A binder for this site on the HTH domain-containing protein from Halovenus faces a mixed surface of helices and loops, where acidic side chains sit beside greasy ones. It must cover the nonpolar groups without stripping water from charges that it cannot pair. All structures and outcomes here come from computation, and no affinity has been measured.

Target sequence: MSEHGRETTYGLEDVTAVFEAREDYAEPLTATEVADELGCSRRTALNKLHDLESETDLTSKTVGARSRVWWIPVHV

Starting nanobody: QVQLVESGGGSVQAGGSLRLSCAASGSISSFKVLAWFRQAPGKGREGVAVILGRAYYADAVKGRFTISQDNAKNTLYLQMNSLKPEDTAMYYCAAGTYLKLSIDYSNNDNVDYWGQGTQVTVSS

In silico complex, binder last:
Amino acid sequence: MSEHGRETTYGLEDVTAVFEAREDYAEPLTATEVADELGCSRRTALNKLHDLESETDLTSKTVGARSRVWWIPVHV
Amino acid sequence: QVQLVESGGGSVQAGGSLRLSCAASGSISSFKVLAWFRQAPGKGREGVAVILGRAYYADAVKGRFTISQDNAKNTLYLQMNSLKPEDTAMYYCAAGTYLKLSIDYSNNDNVDYWGQGTQVTVSS
């Protein structure tokens, strides 16, 4: 619903917090999973994830035929 | 203000084991990041192992070293098995209070507090 689509109120800190709330910070998430946590549309979550990917070390890859997942890499 | 104090370093023959301890002056459960770094003479400081939700390791130590914590004792540990001469270094305990999205523990950028270090020397 459009109430969950108050997408202009979600910043990159809000998306970052979704990943930081996981027990495994490097756990890969789909755009749908991020959207569910934020309460926004999948399209909005996808745009934010692409923004984070271009601005940070957030990483993604395609898995299976057509799924994409994102994660925060941990380099030691 | 947090203080970290390492202990357990020493000299050991190649193939041996040591366990390092890091005592914290505050609750270690309040840190988002707990880590061990090391520095060999004349080289830069490098990451060894980090706890960030789960444990992560540098390639050079995977399968040989294990990082762990005991929140009740406010202590971080590094169990080092199958030691090699190239593991010879000063080992530092490190802690961070914030998670940053850009996480790179191959250098010092994401760490707020450091111990003074404990020497590990591995002879052939």

Numbering runs sequentially along each chain, without an antibody scheme. Replacements are always in the nanobody, and each variant is compared with the reference, the best design so far. The first reference, the starting nanobody, has no reliably modelled binding position.

## Variant 1

D104R and Y105F, in CDR3, leave predicted binding about the same. Reversing a charge and removing a hydroxyl still yields no dependable pose, and neither is kept.

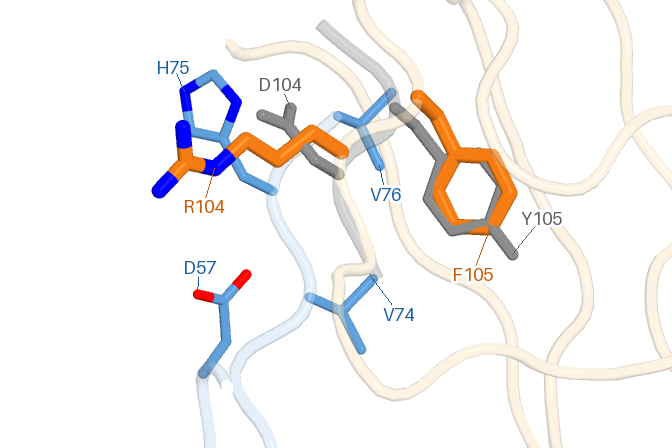
Y105F and D104R near target Asp57, Val74, His75 and Val76, with old side chains gray, new ones orange and target residues blue. The close-ups each come from a single predicted structure, whose polar contacts are dashed; the text counts only contacts that most of the models share.

## Variant 2

L52Q and Y57K, in CDR2, are predicted to weaken binding. Both make the loop more polar, but with neither design placed reliably, contacts cannot explain the decline.

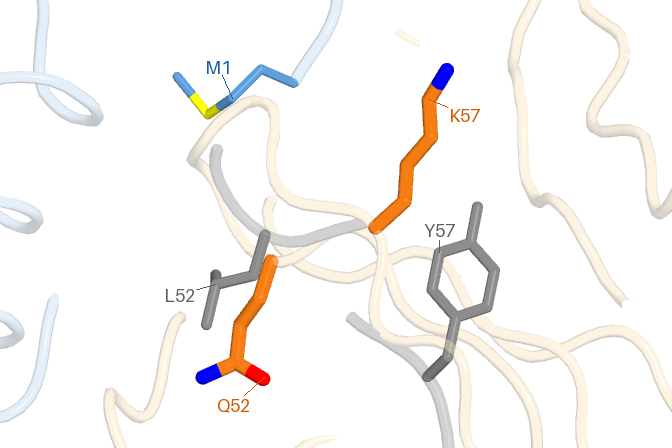
L52Q and Y57K with target Met1, the old binder overlaid on the new pose.

## Variant 3

R54I in CDR2 and D104N in CDR3 are expected to enhance affinity. A defined pose emerges, with binder Ile54 against target Glu23 and Asp24, and binder Asn104 grazing target His75. Isoleucine can cover the carbon portions of acidic side chains, and losing Asp104 may ease repulsion from an acidic surface. Either could be responsible, and both enter the reference.

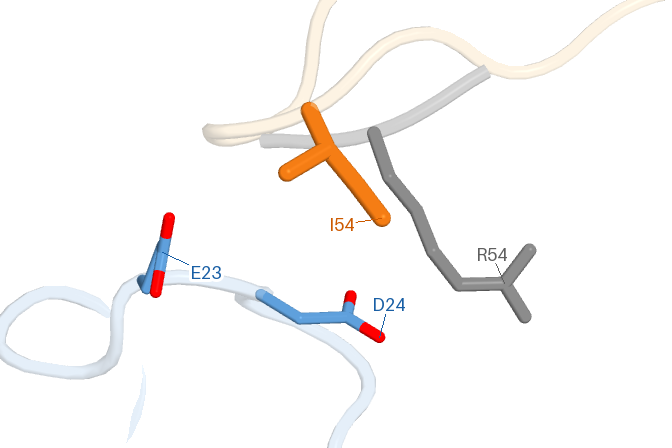
R54I beside target Glu23 and Asp24.

## Variant 4

With I54F and L99Y, predicted binding is weaker. In the reference, Ile54 meets target Glu23 and Asp24, while Leu99 in CDR3 lies against target Thr16, Glu20, Tyr25 and Ile72. The pose now becomes uncertain, perhaps because one or both rings are too bulky.

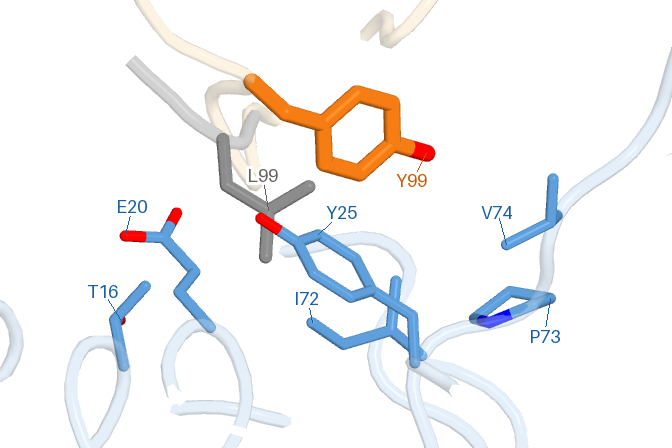
L99Y among target Thr16, Glu20, Tyr25, Ile72, Pro73 and Val74.

## Variant 5

The CDR3 replacements Y98S, I103F and S106T are predicted to be advantageous. Binder Ser98 brushes target Glu20, where tyrosine had no consistent partner. Phe103 only skims target Asp57, giving up isoleucine's packing there and its backbone hydrogen bonds to target Asp57 and His75. Thr106 loses serine's faint contact with that histidine. These contacts do not explain the gain, but all three replacements carry forward.

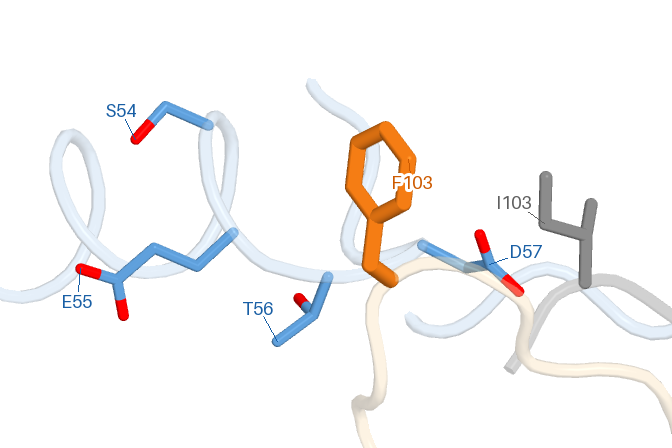
I103F near target Ser54, Glu55, Thr56 and Asp57, the old binder overlaid on the new pose.

## Variant 6

L52K, L101F and Y105F are expected to reduce affinity sharply. Binder Leu52 had rested on target Tyr25 and Val74, with a backbone hydrogen bond to the former. Leu101 had met target Leu12, Thr56 and Ile72, and Tyr105 had grazed target Pro73. No credible pose remains. Burying lysine's charge in a nonpolar spot is one plausible cause.

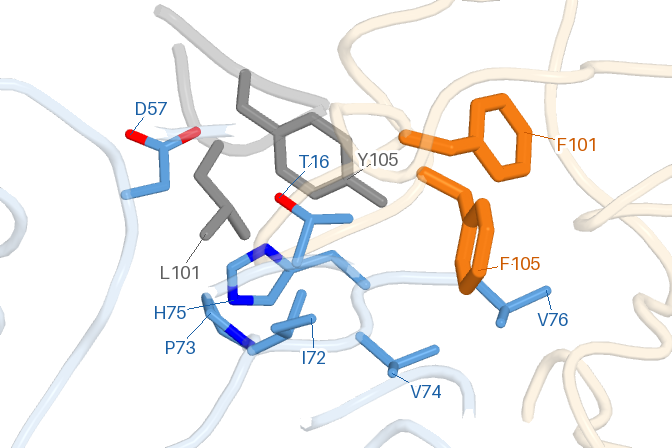
L101F and Y105F overlaid on the earlier pose, with target Thr16, Asp57 and Ile72 through Val76.

## Variant 7

Y56A, L99S and N107Q make predicted binding much weaker, and the nanobody's placement becomes unreliable. Alanine cannot reproduce binder Tyr56's hydrogen bond to target Asp24 or its cover of Val74. Serine offers little of Leu99's surface against target Thr16, Glu20 and Tyr25. Binder Asn107 had no consistent partner, so the two truncations are likelier causes.

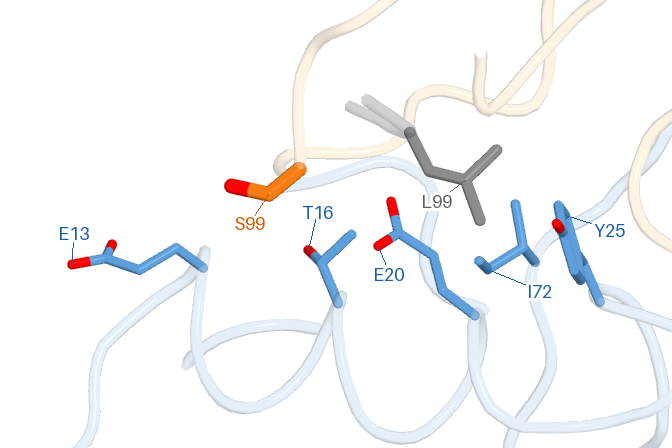
L99S overlaid on the earlier pose, with target Glu13, Thr16, Glu20, Tyr25 and Ile72.

## Variant 8

A58M and L101F are predicted to weaken binding. Binder Met58 touches target Val76, as alanine did. Phe101 keeps leucine's partners, adds target Thr16, Phe19 and Leu58, and forms a backbone hydrogen bond with target Asp57. A broader footprint need not be a better fit, and the contacts leave this loss unexplained.

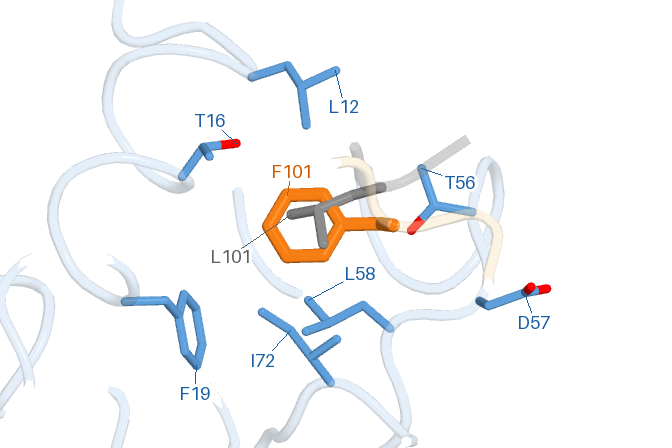
L101F among target Leu12, Thr16, Phe19, Thr56, Asp57, Leu58 and Ile72.

## Variant 9

Y56F alone is predicted to be highly damaging. The binder's ring still covers target Val74 and now reaches Ala26, but the hydrogen bond to target Asp24 disappears. Only a hydroxyl has been removed, which suggests that pairing it with this carboxylate matters greatly.

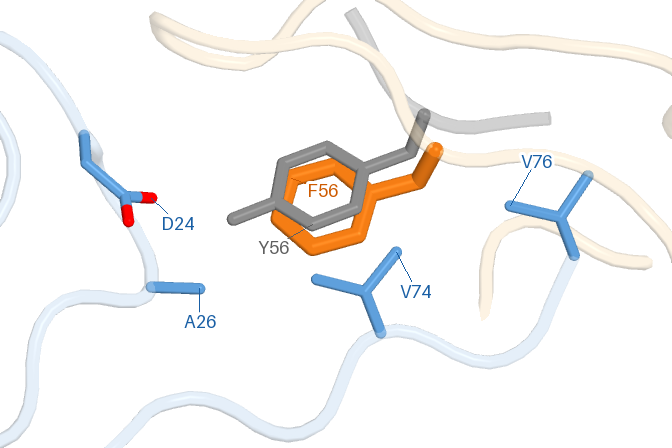
Y56F beside target Asp24, Ala26, Val74 and Val76.

## Variant 10

G96N, in CDR3, is predicted to strengthen binding greatly. Neither glycine nor asparagine makes lasting contact with the target, yet binder Lys32 in CDR1 gains a salt bridge to target Glu20. The effect appears indirect, perhaps because asparagine restricts a flexible loop and repositions its neighbours. Asn96 joins the reference.

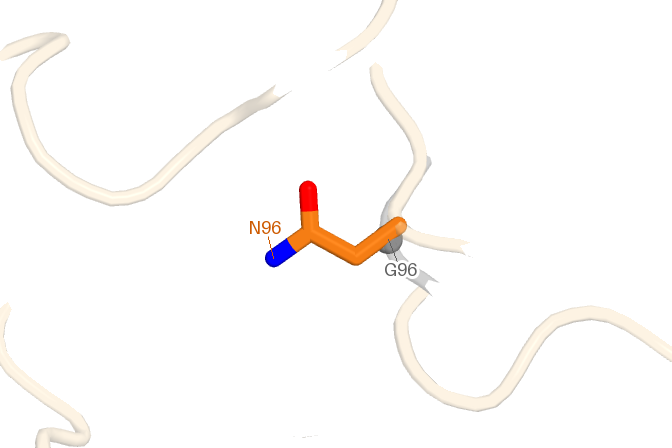
G96N, with no target residue close enough to draw.

## Variant 11

Y56V and Y105F are expected to reduce affinity greatly, and no trustworthy pose survives. Valine lacks the reach and hydroxyl that binder Tyr56 offers target Asp24. Binder Tyr105 had bonded to target His75 through its backbone, which phenylalanine could also do, so suspicion falls mainly on Y56V.

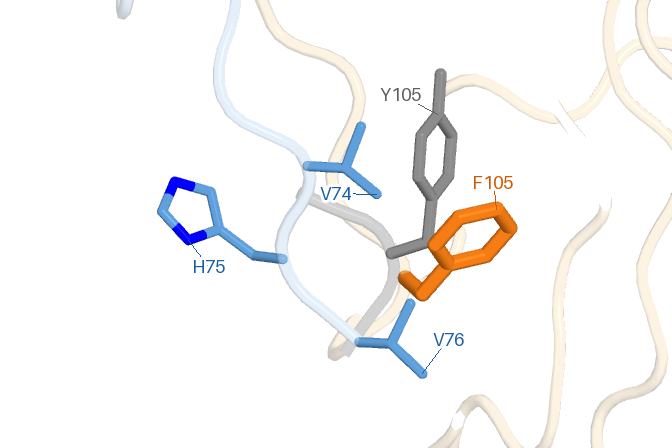
Y105F near target Val74, His75 and Val76.

## Variant 12

With Y57N and F103G, predicted binding is stronger. Binder position 57 grazes target Val76 either way. In the current reference, Phe103 lies against target Tyr25, Ala26, Ile72 and Val74. Glycine gives that up, keeps the backbone bond with target His75 and adds one to Asp57.

Elsewhere, binder Lys32 trades its salt bridge for a backbone hydrogen bond to target Tyr25, Leu101 gains target Phe19, and Leu99 loses target Thr16. Glycine may let CDR3 settle more closely, though its effect is not isolated. Both replacements are kept.

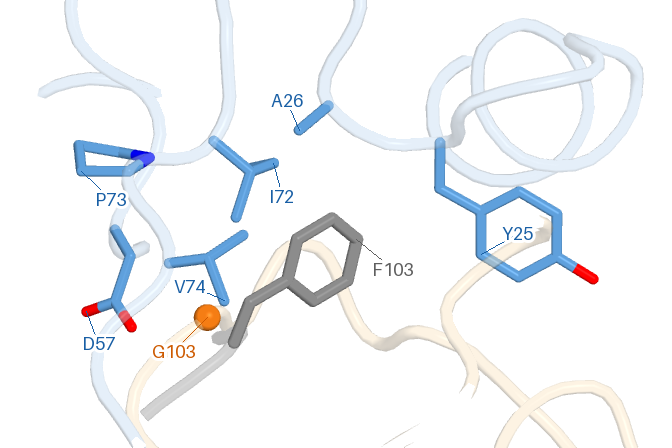
F103G among target Tyr25, Ala26, Asp57, Ile72, Pro73 and Val74.

## Variant 13

I54G and Y56W are predicted to weaken binding severely, leaving the pose unresolved. Glycine removes the side chain that met target Glu23 and Asp24, while tryptophan puts a larger ring, with no hydroxyl, where tyrosine bonded to Asp24. Either could unseat CDR2.

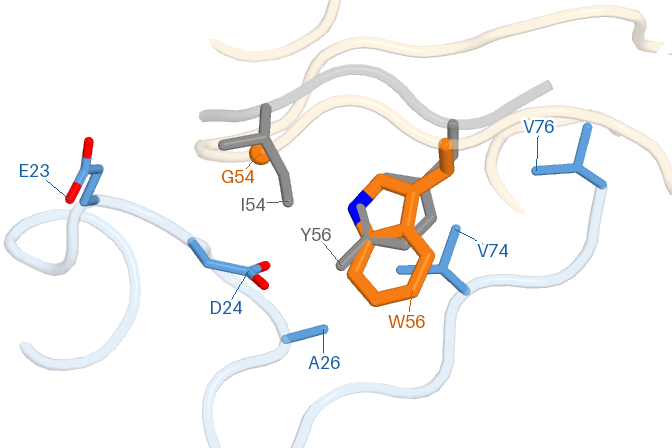
Y56W and I54G near target Glu23, Asp24, Ala26, Val74 and Val76.

## Variant 14

L101F and S102R are expected to reduce affinity. Binder Leu101 already fills a largely nonpolar patch of target Leu12, Val15, Thr16, Phe19, Leu52, Thr56 and Ile72, to which phenylalanine adds Leu58. Arg102 turns serine's light touch on target Asp57 into a salt bridge, and Leu99 gains target Ile72. Crowding or the cost of dehydrating charges may outweigh these additions.

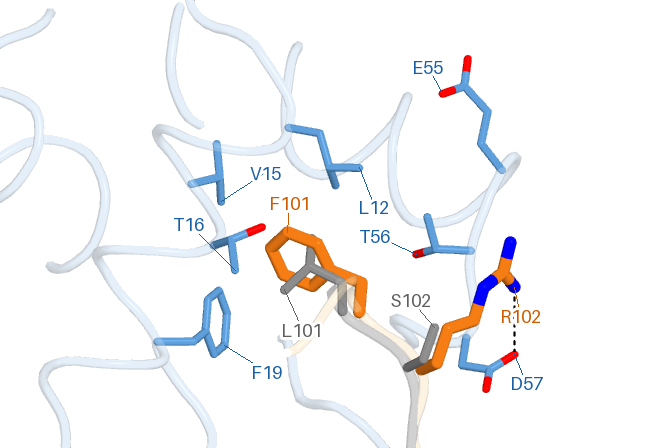
L101F and S102R with target Leu12, Val15, Thr16, Phe19, Glu55, Thr56 and Asp57.

## Variant 15

Predicted binding is far weaker with K100I and G103R. Binder Ile100 presses against target Leu12, Thr16 and Ile72, whereas lysine made only glancing contacts. Arg103 bonds to the backbone of target Glu55 and Thr56, but glycine's bonds to Asp57 and His75 vanish. Binder Leu101 also loses target Thr16 and Phe19, and Lys32 its bond to target Tyr25. The new contacts seem to displace more valuable ones.

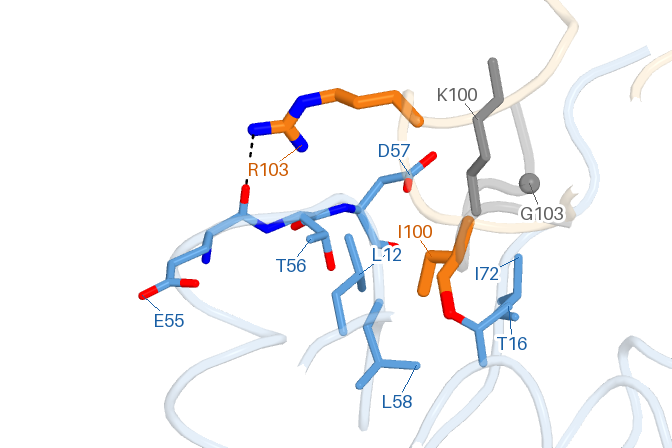
G103R and K100I with target Leu12, Thr16, Glu55 through Leu58 and Ile72, the old binder overlaid on the new pose.

## Variant 16

L52I alone is predicted to be very damaging. Isoleucine still meets target Tyr25 and Val74, but binder positions 52 and 32 both lose their backbone hydrogen bonds to Tyr25, and Ile54 leaves target Glu23. New contacts from binder Val50 and Leu99 do not compensate. Branching closer to the main chain probably disturbs the backbone pairing.

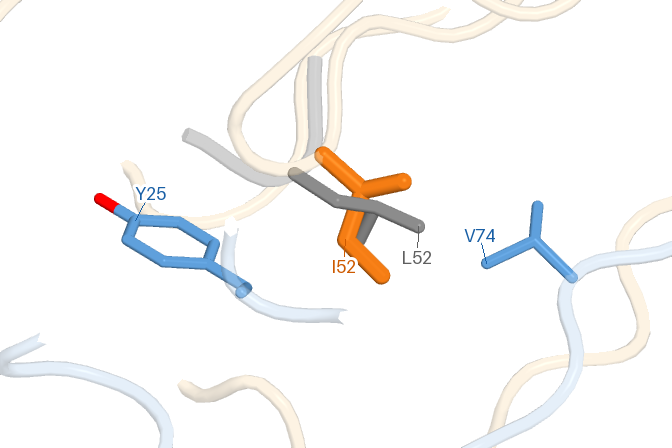
L52I against target Tyr25 and Val74.

## Variant 17

N57L, A58M and S102A are expected to reduce affinity substantially. Local contacts change little: binder positions 57 and 58 still meet target Val76, and 102 still brushes target Asp57, though no longer Ile72. Binder Lys32 loses its bond to target Tyr25, while Thr106 gains a backbone bond with target His75. The size of the loss has no clear explanation.

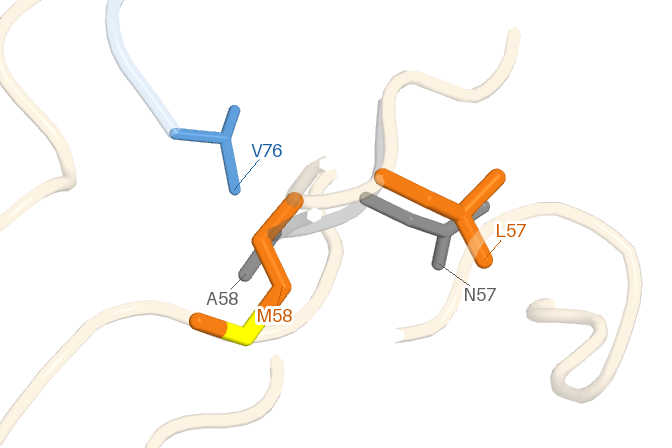
A58M and N57L beside target Val76.

## Variant 18

Y56R and N104H are predicted to weaken binding greatly. Binder Arg56 forms a salt bridge with target Asp24 and still covers Val74, while His104 sits more firmly against target His75 than asparagine did. However, binder Gly103 loses its bond with His75, Lys32 its bond to target Tyr25, and Leu101 its contact with target Phe19. Local charge pairing apparently cannot offset this wider disturbance.

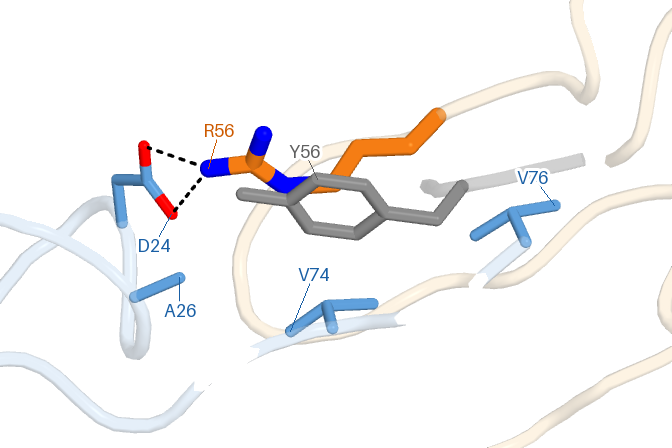
Y56R beside target Asp24, Ala26, Val74 and Val76.

## What the target wants

Variant 12 is the best design overall, with a confidently modelled interface and far stronger predicted binding than the start. It carries R54I, Y57N, G96N, Y98S, I103G, D104N and S106T.

Final nanobody: QVQLVESGGGSVQAGGSLRLSCAASGSISSFKVLAWFRQAPGKGREGVAVILGIAYNADAVKGRFTISQDNAKNTLYLQMNSLKPEDTAMYYCAANTSLKLSGNYTNNDNVDYWGQGTQVTVSS

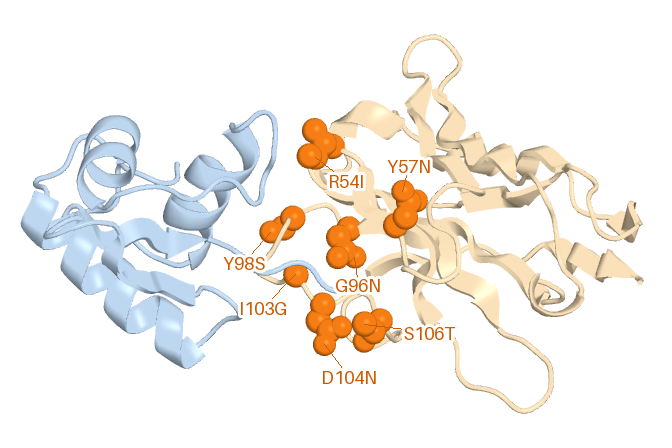
The final complex, with the target pale blue, the binder pale orange and side chains that differ from the start as orange spheres.

In CDR2, the predictions favor Leu52 against target Tyr25 and Val74, an aliphatic Ile54 beside target Glu23 and Asp24, and Tyr56 offering its hydroxyl to Asp24. Single replacements support Leu52 and Tyr56 most directly. A small Ala58 suffices against target Val76.

In CDR3, they favor Leu99 against target Glu20 and Tyr25, Leu101 in the nonpolar patch around target Phe19, and Asn96 away from the interface. Backbone hydrogen bonds tie binder Leu101 and Gly103 to target Asp57, Gly103 and Tyr105 to target His75, and Lys32 and Leu52 to target Tyr25.

The predictions argue against replacing binder Leu52 or Tyr56, even conservatively, and, less decisively, against aromatic rings at 99 or 101 and methionine at 58. Avoid trading the backbone hydrogen bonds for extra packing or a salt bridge, since modelled binding here seems to depend more on fit than on added contact.